The surface we are looking at belongs to an Xcc1710-like domain-containing protein from Betaproteobacteria. It offers a helical stretch of alanines and leucines, with charged side chains among and around them, and a strand and some polar loops nearby. The binder covering it is a nanobody of 117 residues.

Here is the target: MKLHLHDASGQNAITGHGPGYIQINGARMSQPLIVTPDTLISPWAAPAFEALRFADFSELLALKPALVVFGSGATFAFPATPILAAFSQARIGFDVMDTAAACRTYNVLMSEGRNVAAALYV

And here is the starting design: QLQLVESGGGLVQAGGSMRLSCAASGSFSGYFTGWHRQAPGKQRELVAAIIDSITIYDDSVKGRFTISRDNTKNTVYLQMNSLKVEDTAVYYCARVQPENRQLTRYWGQGTQVTVSS

In silico complex, binder last:
Amino acid sequence: MKLHLHDASGQNAITGHGPGYIQINGARMSQPLIVTPDTLISPWAAPAFEALRFADFSELLALKPALVVFGSGATFAFPATPILAAFSQARIGFDVMDTAAACRTYNVLMSEGRNVAAALYV
Amino acid sequence: QLQLVESGGGLVQAGGSMRLSCAASGSFSGYFTGWHRQAPGKQRELVAAIIDSITIYDDSVKGRFTISRDNTKNTVYLQMNSLKVEDTAVYYCARVQPENRQLTRYWGQGTQVTVSS
């Protein structure tokens, strides 16, 4: 009871998700987004998934995450191999999953106090 | 108030080289810092950026441009080699940091780079 009212007020939680939307702190979003416990970037000016490049993560990198949870949309798909290589070279964890799984994983990591960013296609 | 001052722009022939400098009144260490450019009638676009040991380059400049940082001088550099007419733009230095639950970008005034054929 108190936890929901006090602990959630200062941090971004994914409070719902479904076809065509992600809900952050009760507000529905329909465009790609980046979320950390402290910062929400909505919309994330990402291209269509097939055209995604490492440079498109510039805003996420400015937040200095230790770990990225990447949601590829309704279905699982890997982004281009150079992206994976670049995150590995930067020693930033980069976990790829469909967006529903990414939303659940983000909430767990956020609740554990981890330095996590989620980059999500809807 | 953070101030960013670009210098080093001007006129250069295609194939030539030029180095831009961006001096800050505060530290670049630990911040995402970079160069954007805006050609006439175009949107401002990222050219190169650096944070800690990570560098990012737009594909159009990869292999030709190099970003670097000197933290003792609070200065970021953009070394531009093999310049093309298409590189003609106003170049802006930026420092990016999280503030008030958003990303805030601090911009310099810009320096003109003109590449003649």
């Amino acid at each position: 009871m108190k936890l929901h009212l006090h602990d959630a007020s200062g941090q971004n939680a994914i409070t719902g998700h479904g076809p065509g939307y992600i809900q952050i702190n009760g507000a529905r979003m329909s465009q790609p987004l980046i979320v950390t416990p402290d910062t929400l970037i909505s919309p994330w000016a990402a291209p269509a998934f097939e055209a995604l490049r490492f440079a498109d993560f510039s805003e996420l990198l400015a937040l200095k995450p230790a770990l990225v949870v990447f949601g590829s949309g309704a279905t699982f798909a890997f982004p281009a191999t150079p992206i994976l290589a670049a995150f590995s070279q930067a020693r930033i964890g980069f976990d790829v999953m469909d967006t529903a799984a990414a939303c659940r994983t983000y909430n767990v990591l956020m609740s554990e106090g981890r330095n996590v960013a989620a980059a999500l296609y809807v | 108030q953070l101030q960013l001052v670009e210098s080093g722009g001007g006129l250069v022939q295609a194939g030539g080289s030029m180095r831009l400098s961006c001096a800050a009144s505060g530290s670049f260490s630990g911040y995402f810092t970079g160069w954007h450019r805006q050609a006439p009638g175009k949107q401002r676009e990222l050219v190169a950026a650096i944070i800690d040991s990570i560098t990012i380059y737009d594909d159009s400049v990869k292999g030709r441009f190099t970003i670097s940082r000197d933290n003792t001088k609070n200065t970021v550099y953009l070394q531009m080699n093999s310049l093309k007419v298409e590189d003609t733009a106003v170049y802006y230095c930026a420092r990016v940091q999280p503030e008030n639950r958003q990303l805030t970008r601090y911009w310099g005034q810009g320096t003109q780079v003109t590449v003649s054929s």

Every structure and outcome you will meet is a computed prediction, untested by experiment. Residues are numbered sequentially along each chain, without an antibody numbering scheme. Each variant is built on the running best and compared with it.

We begin with I51→V + R101→N. The binder's I51, in CDR2, rests against target A62 and K64, while R101, in CDR3, hydrogen-bonds to target N12 and the backbone of G10. Think of this pair as a predicted upgrade to binding, and as our new running best. V51 keeps only the K64 contact. N101 keeps N12, leans on target T39, and hydrogen-bonds to the backbone of T39 and L40, including a bond between its own backbone and that of L40. Either change could be responsible.

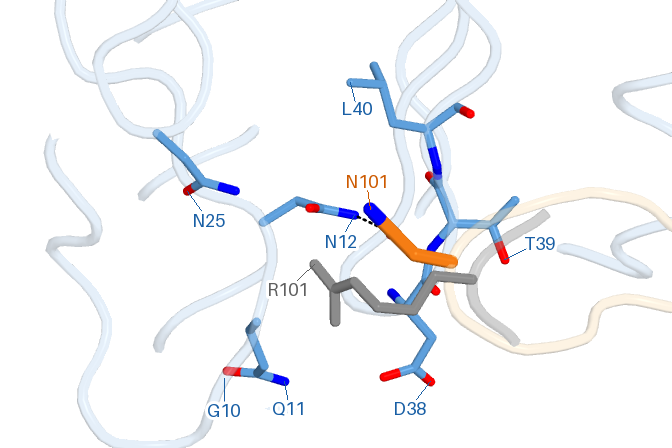
R101→N is shown near target G10, N12, T39 and L40, with the old side chain gray, the new one orange and the target's residues blue. In every panel, a dashed line is a polar contact in that particular model; the text goes by what most predictions agree on, which may be fewer bonds.

Now take F32→N + P98→S. In CDR1, F32 lies across target S58, L61 and A62, and in CDR3, P98 meets target L63. Against the running best, this variant loses heavily on predicted affinity. It cannot be placed on the target with confidence. Small polar side chains probably cover this greasy helix poorly, though we cannot divide the blame.

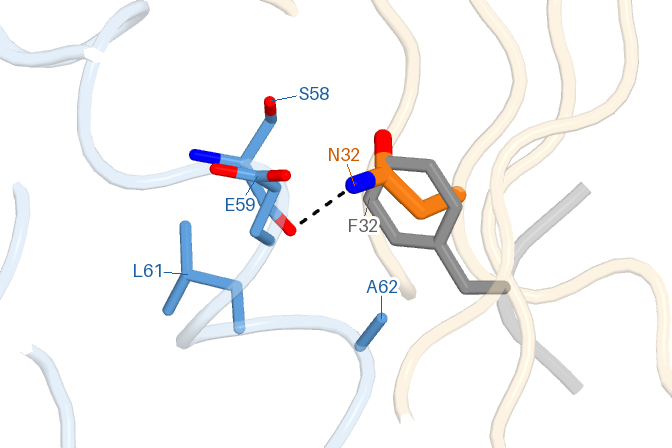
F32→N is shown beside target S58, E59, L61 and A62.

What about V51→I on its own? The binder's valine touches target K64. This change decreases the binder's predicted affinity for the target, so valine stays. Isoleucine regains target A62, but binder G30 loses a backbone hydrogen bond to K64. Perhaps the extra carbon nudges CDR1 out of position. Touching more of the target need not mean fitting it better.

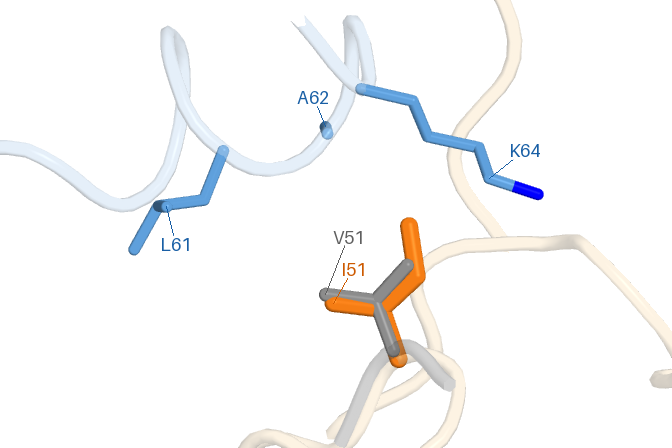
V51→I is shown with target L61, A62 and K64.

Next comes F28→L + N101→R. F28, in CDR1, has no lasting contact with the target, while N101 bonds to target N12, T39 and L40. This variant is modelled to engage the target more strongly than the running best does, and we carry both changes forward. R101 reaches the backbone of G10 again, keeping N12 and the backbone pairing with L40. L28 makes no steady contact either. The gain could come from the arginine's bonds or from an indirect effect on the shape of CDR1.

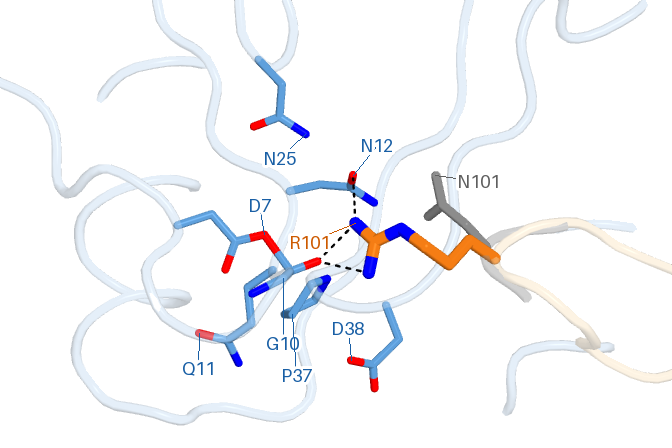
N101→R is shown among target G10, Q11, N12, P37 and D38.

Consider I56→T + L103→I. In CDR2, I56 sits against target A55, S58 and L61, and in CDR3, L103 nestles among target I41, E59 and L63. Relative to the running best, the pair seems, in the prediction, to strongly disfavor complex formation. No reliable arrangement of the complex emerges. Threonine brings a hydroxyl to a largely nonpolar contact, and isoleucine branches closer to the backbone than leucine, so either might spoil the fit.

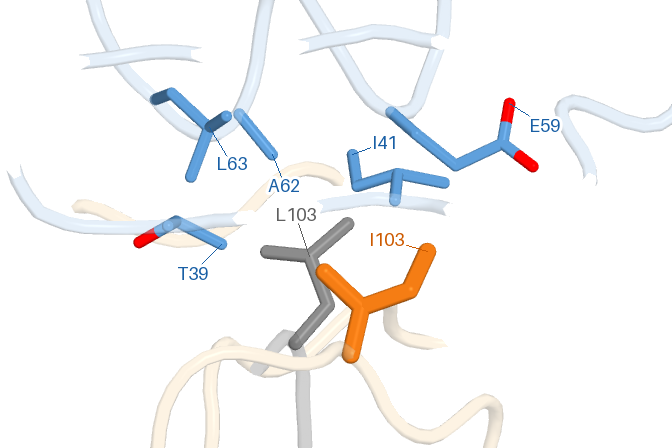
L103→I is shown with target I41, E59, A62 and L63.

In CDR1, we have G30→E + F32→V. The backbone of G30 hydrogen-bonds to target K64, and F32 covers the target helix around S58 and A62. Think of these changes as a large downgrade to predicted binding. E30 only grazes K64, V32 reaches A62 alone, and binder V51 loses K64 as well. New packing by binder I54 on target L61, and by binder R105 on target E59, does not make up for it. Valine may be too short, and glutamate may disturb a backbone shape that glycine allows.

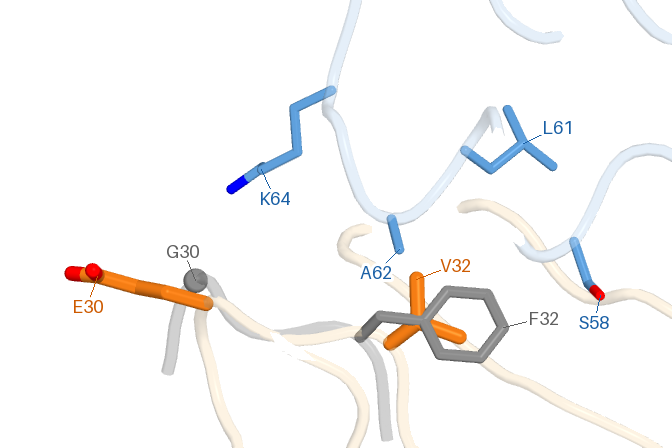
G30→E and F32→V are shown with target S58, L61, A62 and K64.

Now R101→K, where the binder's arginine bonds to target G10, N12 and L40. Against the running best, this variant roughly ties on predicted affinity, and we keep arginine. Lysine retains only the bond to the G10 backbone. That suggests the other bonds add little here, or that a long, positive side chain can compensate for their loss.

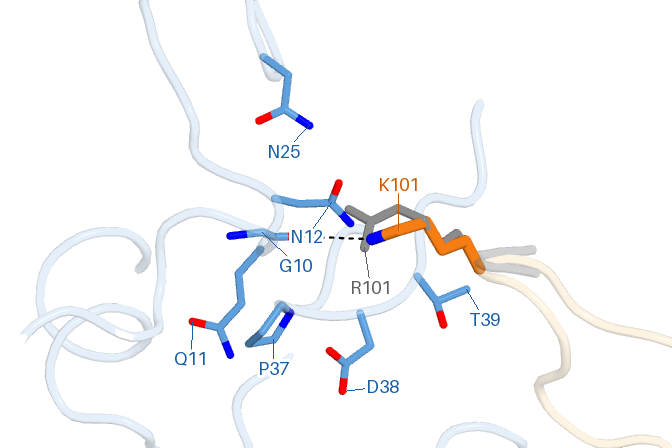
R101→K is shown near target G10, Q11, N12 and T39.

Further along CDR3 is R105→Y. The arginine forms a salt bridge with target E59. Within the binder, this change increases the computed affinity for the target, and it joins the running best. Tyrosine hydrogen-bonds to the same glutamate. An exposed salt bridge is often worth less than it looks, because water competes for both charges, and the stiffer tyrosine may hold that partner at a lower cost.

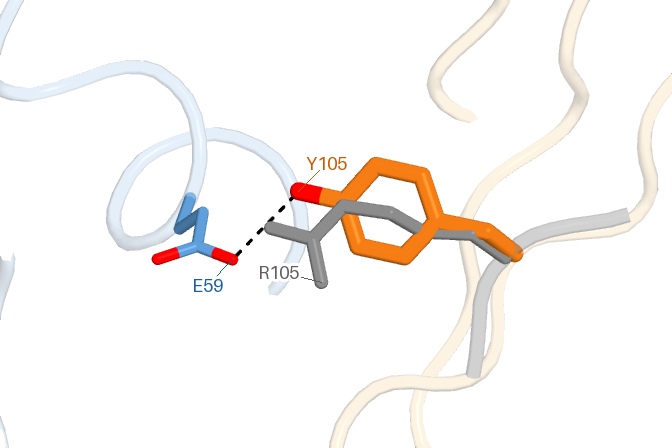
R105→Y is shown with target E59.

Take Y57→L + L103→W. Y57, in CDR2, only brushes target A55, while L103 sits among target I41, E59 and L63. This variant is predicted to engage the target far less strongly than the running best does. Its placement is too uncertain for us to read contacts. Tryptophan may be too bulky for the space between strand and helix, although losing the tyrosine could also unsettle the nanobody.

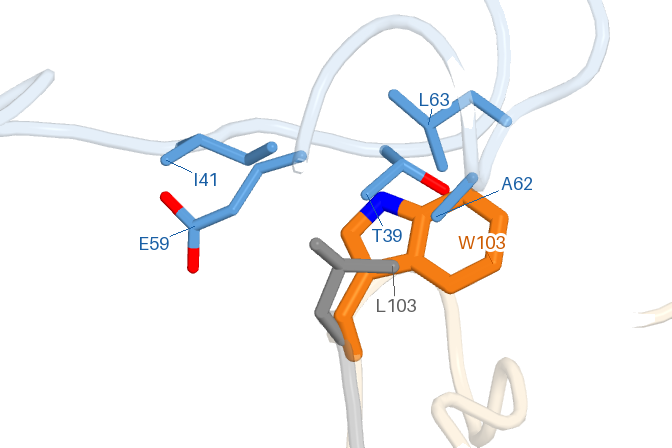
L103→W is laid onto the earlier design's pose, beside target I41, E59 and L63.

Next is Q102→E, at a CDR3 residue that makes only glancing contact with target T39. Relative to the running best, the change seems to leave modelled complex formation about where it was, so glutamine stays. Glutamate skims T39 just as lightly, and binder Y105 adds some packing against target E59. A side chain so little involved can presumably take a charge without much consequence.

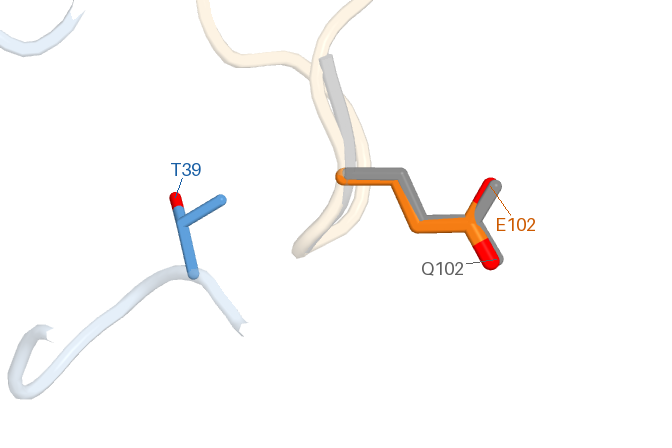
Q102→E is shown beside target T39.

How about F32→Y? The binder's phenylalanine spans target S58, L61 and A62. Think of this as an essentially neutral change for predicted binding, which leaves F32 in place. Tyrosine holds S58 and A62, while binder V51 and I54 pick up the contact with L61. The aromatic ring is probably what counts, with the neighbors adjusting to the hydroxyl.

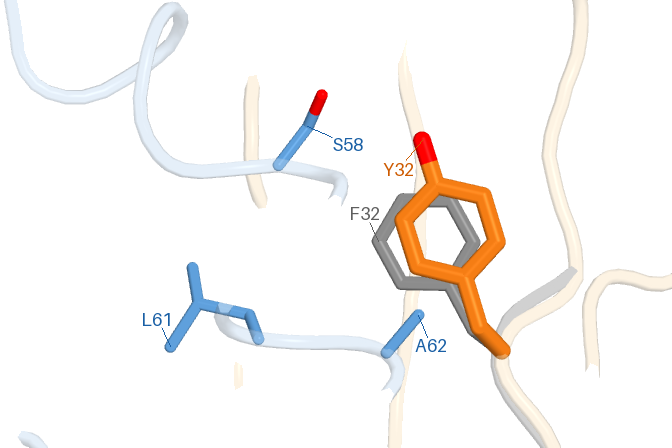
F32→Y is shown with target S58, L61 and A62.

Now consider L103→I + Y105→R. The binder's L103 touches target I41, E59 and L63, and Y105 hydrogen-bonds to E59. Against the running best, this variant loses on computed affinity. I103 keeps I41 and L63 but lets go of E59, while R105 lies against that glutamate and restores the salt bridge. Giving up the tyrosine could explain the loss by itself. Notice, too, that this sequence differs from the I56→T + L103→I variant only at binder position 56, which points to threonine as a major cause of that much larger drop.

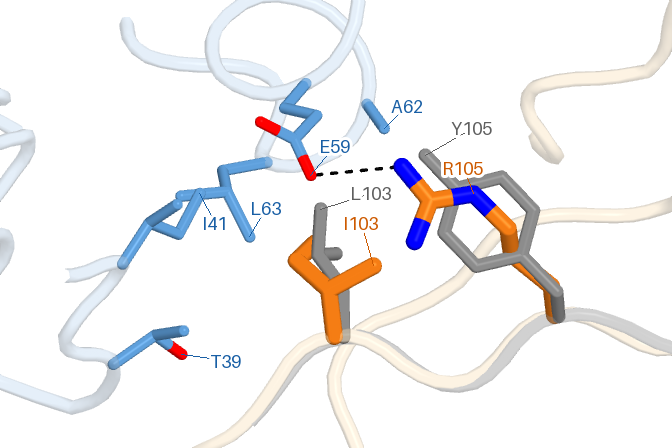
L103→I and Y105→R are shown with target I41, E59, A62 and L63.

We turn to I54→F + L103→M. The binder's I54, in CDR2, meets the target's own F54 and A90, and L103 occupies its site by target I41, E59 and L63. Together, these changes sharply decrease the binder's expected affinity. The new phenylalanine touches target L61 and A90, and methionine misses E59. Elsewhere, binder I56 loses target S58, and binder R101 loses its backbone pairing with target L40. Such scattered losses suggest that one or both replacements shift how the binder sits.

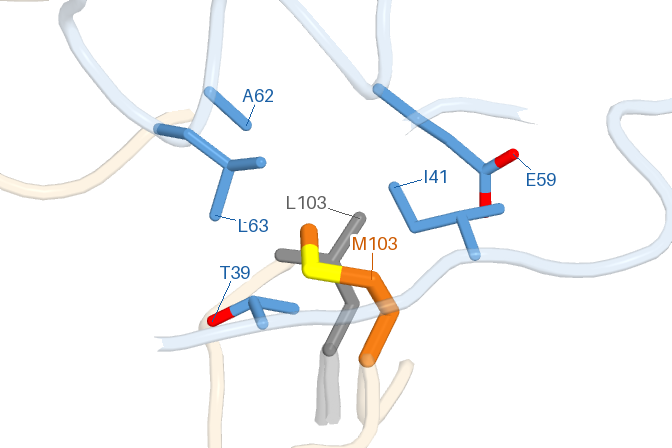
L103→M is shown among target I41, E59, A62 and L63.

Then there is G30→Y + L103→R. The binder's glycine offers its backbone to target K64, and the leucine contacts target I41, E59 and L63. In the prediction, this variant engages the target much less strongly than the running best does. It has no dependable position on the target. Even with E59 nearby, arginine may pay dearly for putting a charge between nonpolar side chains, and tyrosine may crowd CDR1.

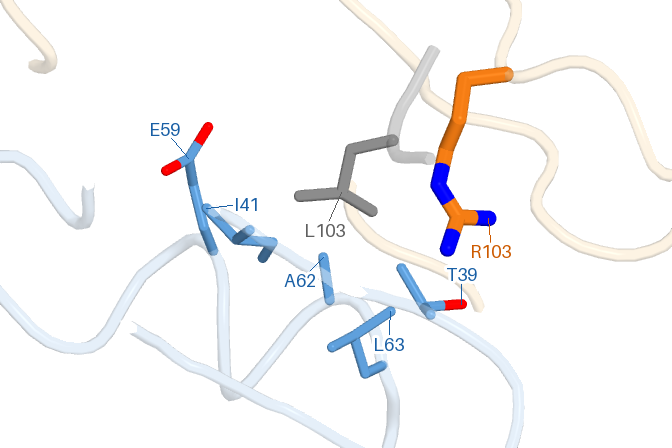
L103→R is laid onto the earlier design's pose, near target I41, E59 and L63.

Take Q102→L + L103→D, neighbors in CDR3. Q102 lightly touches target T39, while L103 presses against target I41, E59 and L63. Relative to the running best, the pair is predicted to strongly disfavor complex formation. The modelled complex is too doubtful to interpret. Aspartate looks the likelier culprit on chemical grounds, and a leucine one position earlier apparently cannot stand in for L103.

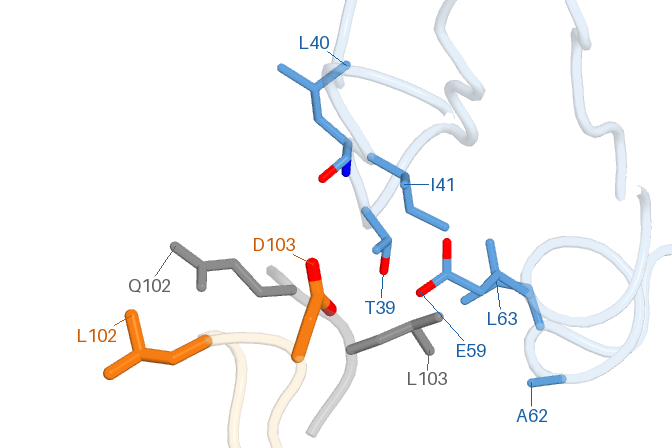
Q102→L and L103→D are laid onto the earlier design's pose, with target T39, L40, I41, E59 and L63.

And L103→D alone? It replaces the same binder leucine beside target I41, E59 and L63. Think of it as a severe downgrade to predicted binding. Again no trustworthy placement is found, and here a single change is enough. The likely reason is that aspartate removes the nonpolar packing and brings a negative charge close to E59.

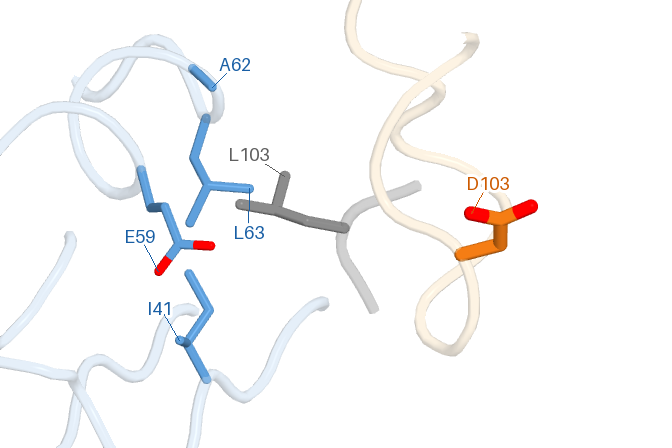
L103→D is laid onto the earlier design's pose, beside target I41, E59, A62 and L63.

The overall best, then, is the design we reach with R105→Y. It differs from the start by F28→L + I51→V + R105→Y, is predicted to bind far better, and has a confidently modelled interface.

Here is its sequence: QLQLVESGGGLVQAGGSMRLSCAASGSLSGYFTGWHRQAPGKQRELVAAIVDSITIYDDSVKGRFTISRDNTKNTVYLQMNSLKVEDTAVYYCARVQPENRQLTYYWGQGTQVTVSS

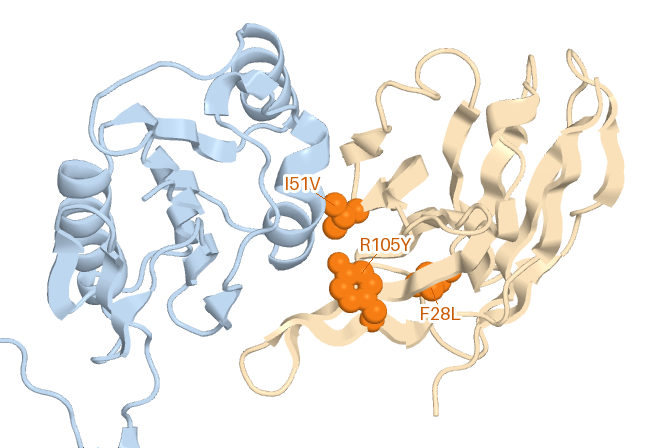
The whole final complex is shown with the target pale blue, the binder pale orange and the side chains that differ from the start as orange spheres.

So what does this target want from a binder? The predictions favor nonpolar side chains of the appropriate size over its helix: leucine at binder position 103, isoleucine at 56, and an aromatic ring at 32, where phenylalanine and tyrosine do about equally well. Binder I54, V96 and P98 complete that cover, though none is tested alone.

Around target K64, they favor valine over isoleucine at binder position 51, alongside a backbone bond from G30 and a salt bridge from D52. Binder D59, in the framework, pairs with target R53. Facing target E59, they prefer tyrosine to arginine at binder position 105. There is more freedom at 101, which takes arginine or lysine, and at 102, which takes glutamine or glutamate.

The clearest things they advise against are aspartate at binder position 103 and threonine at 56. Tryptophan, arginine or methionine at 103, small residues at 32, phenylalanine at 54, and replacements for G30 or P98 also deserve caution, but that evidence comes only from paired changes.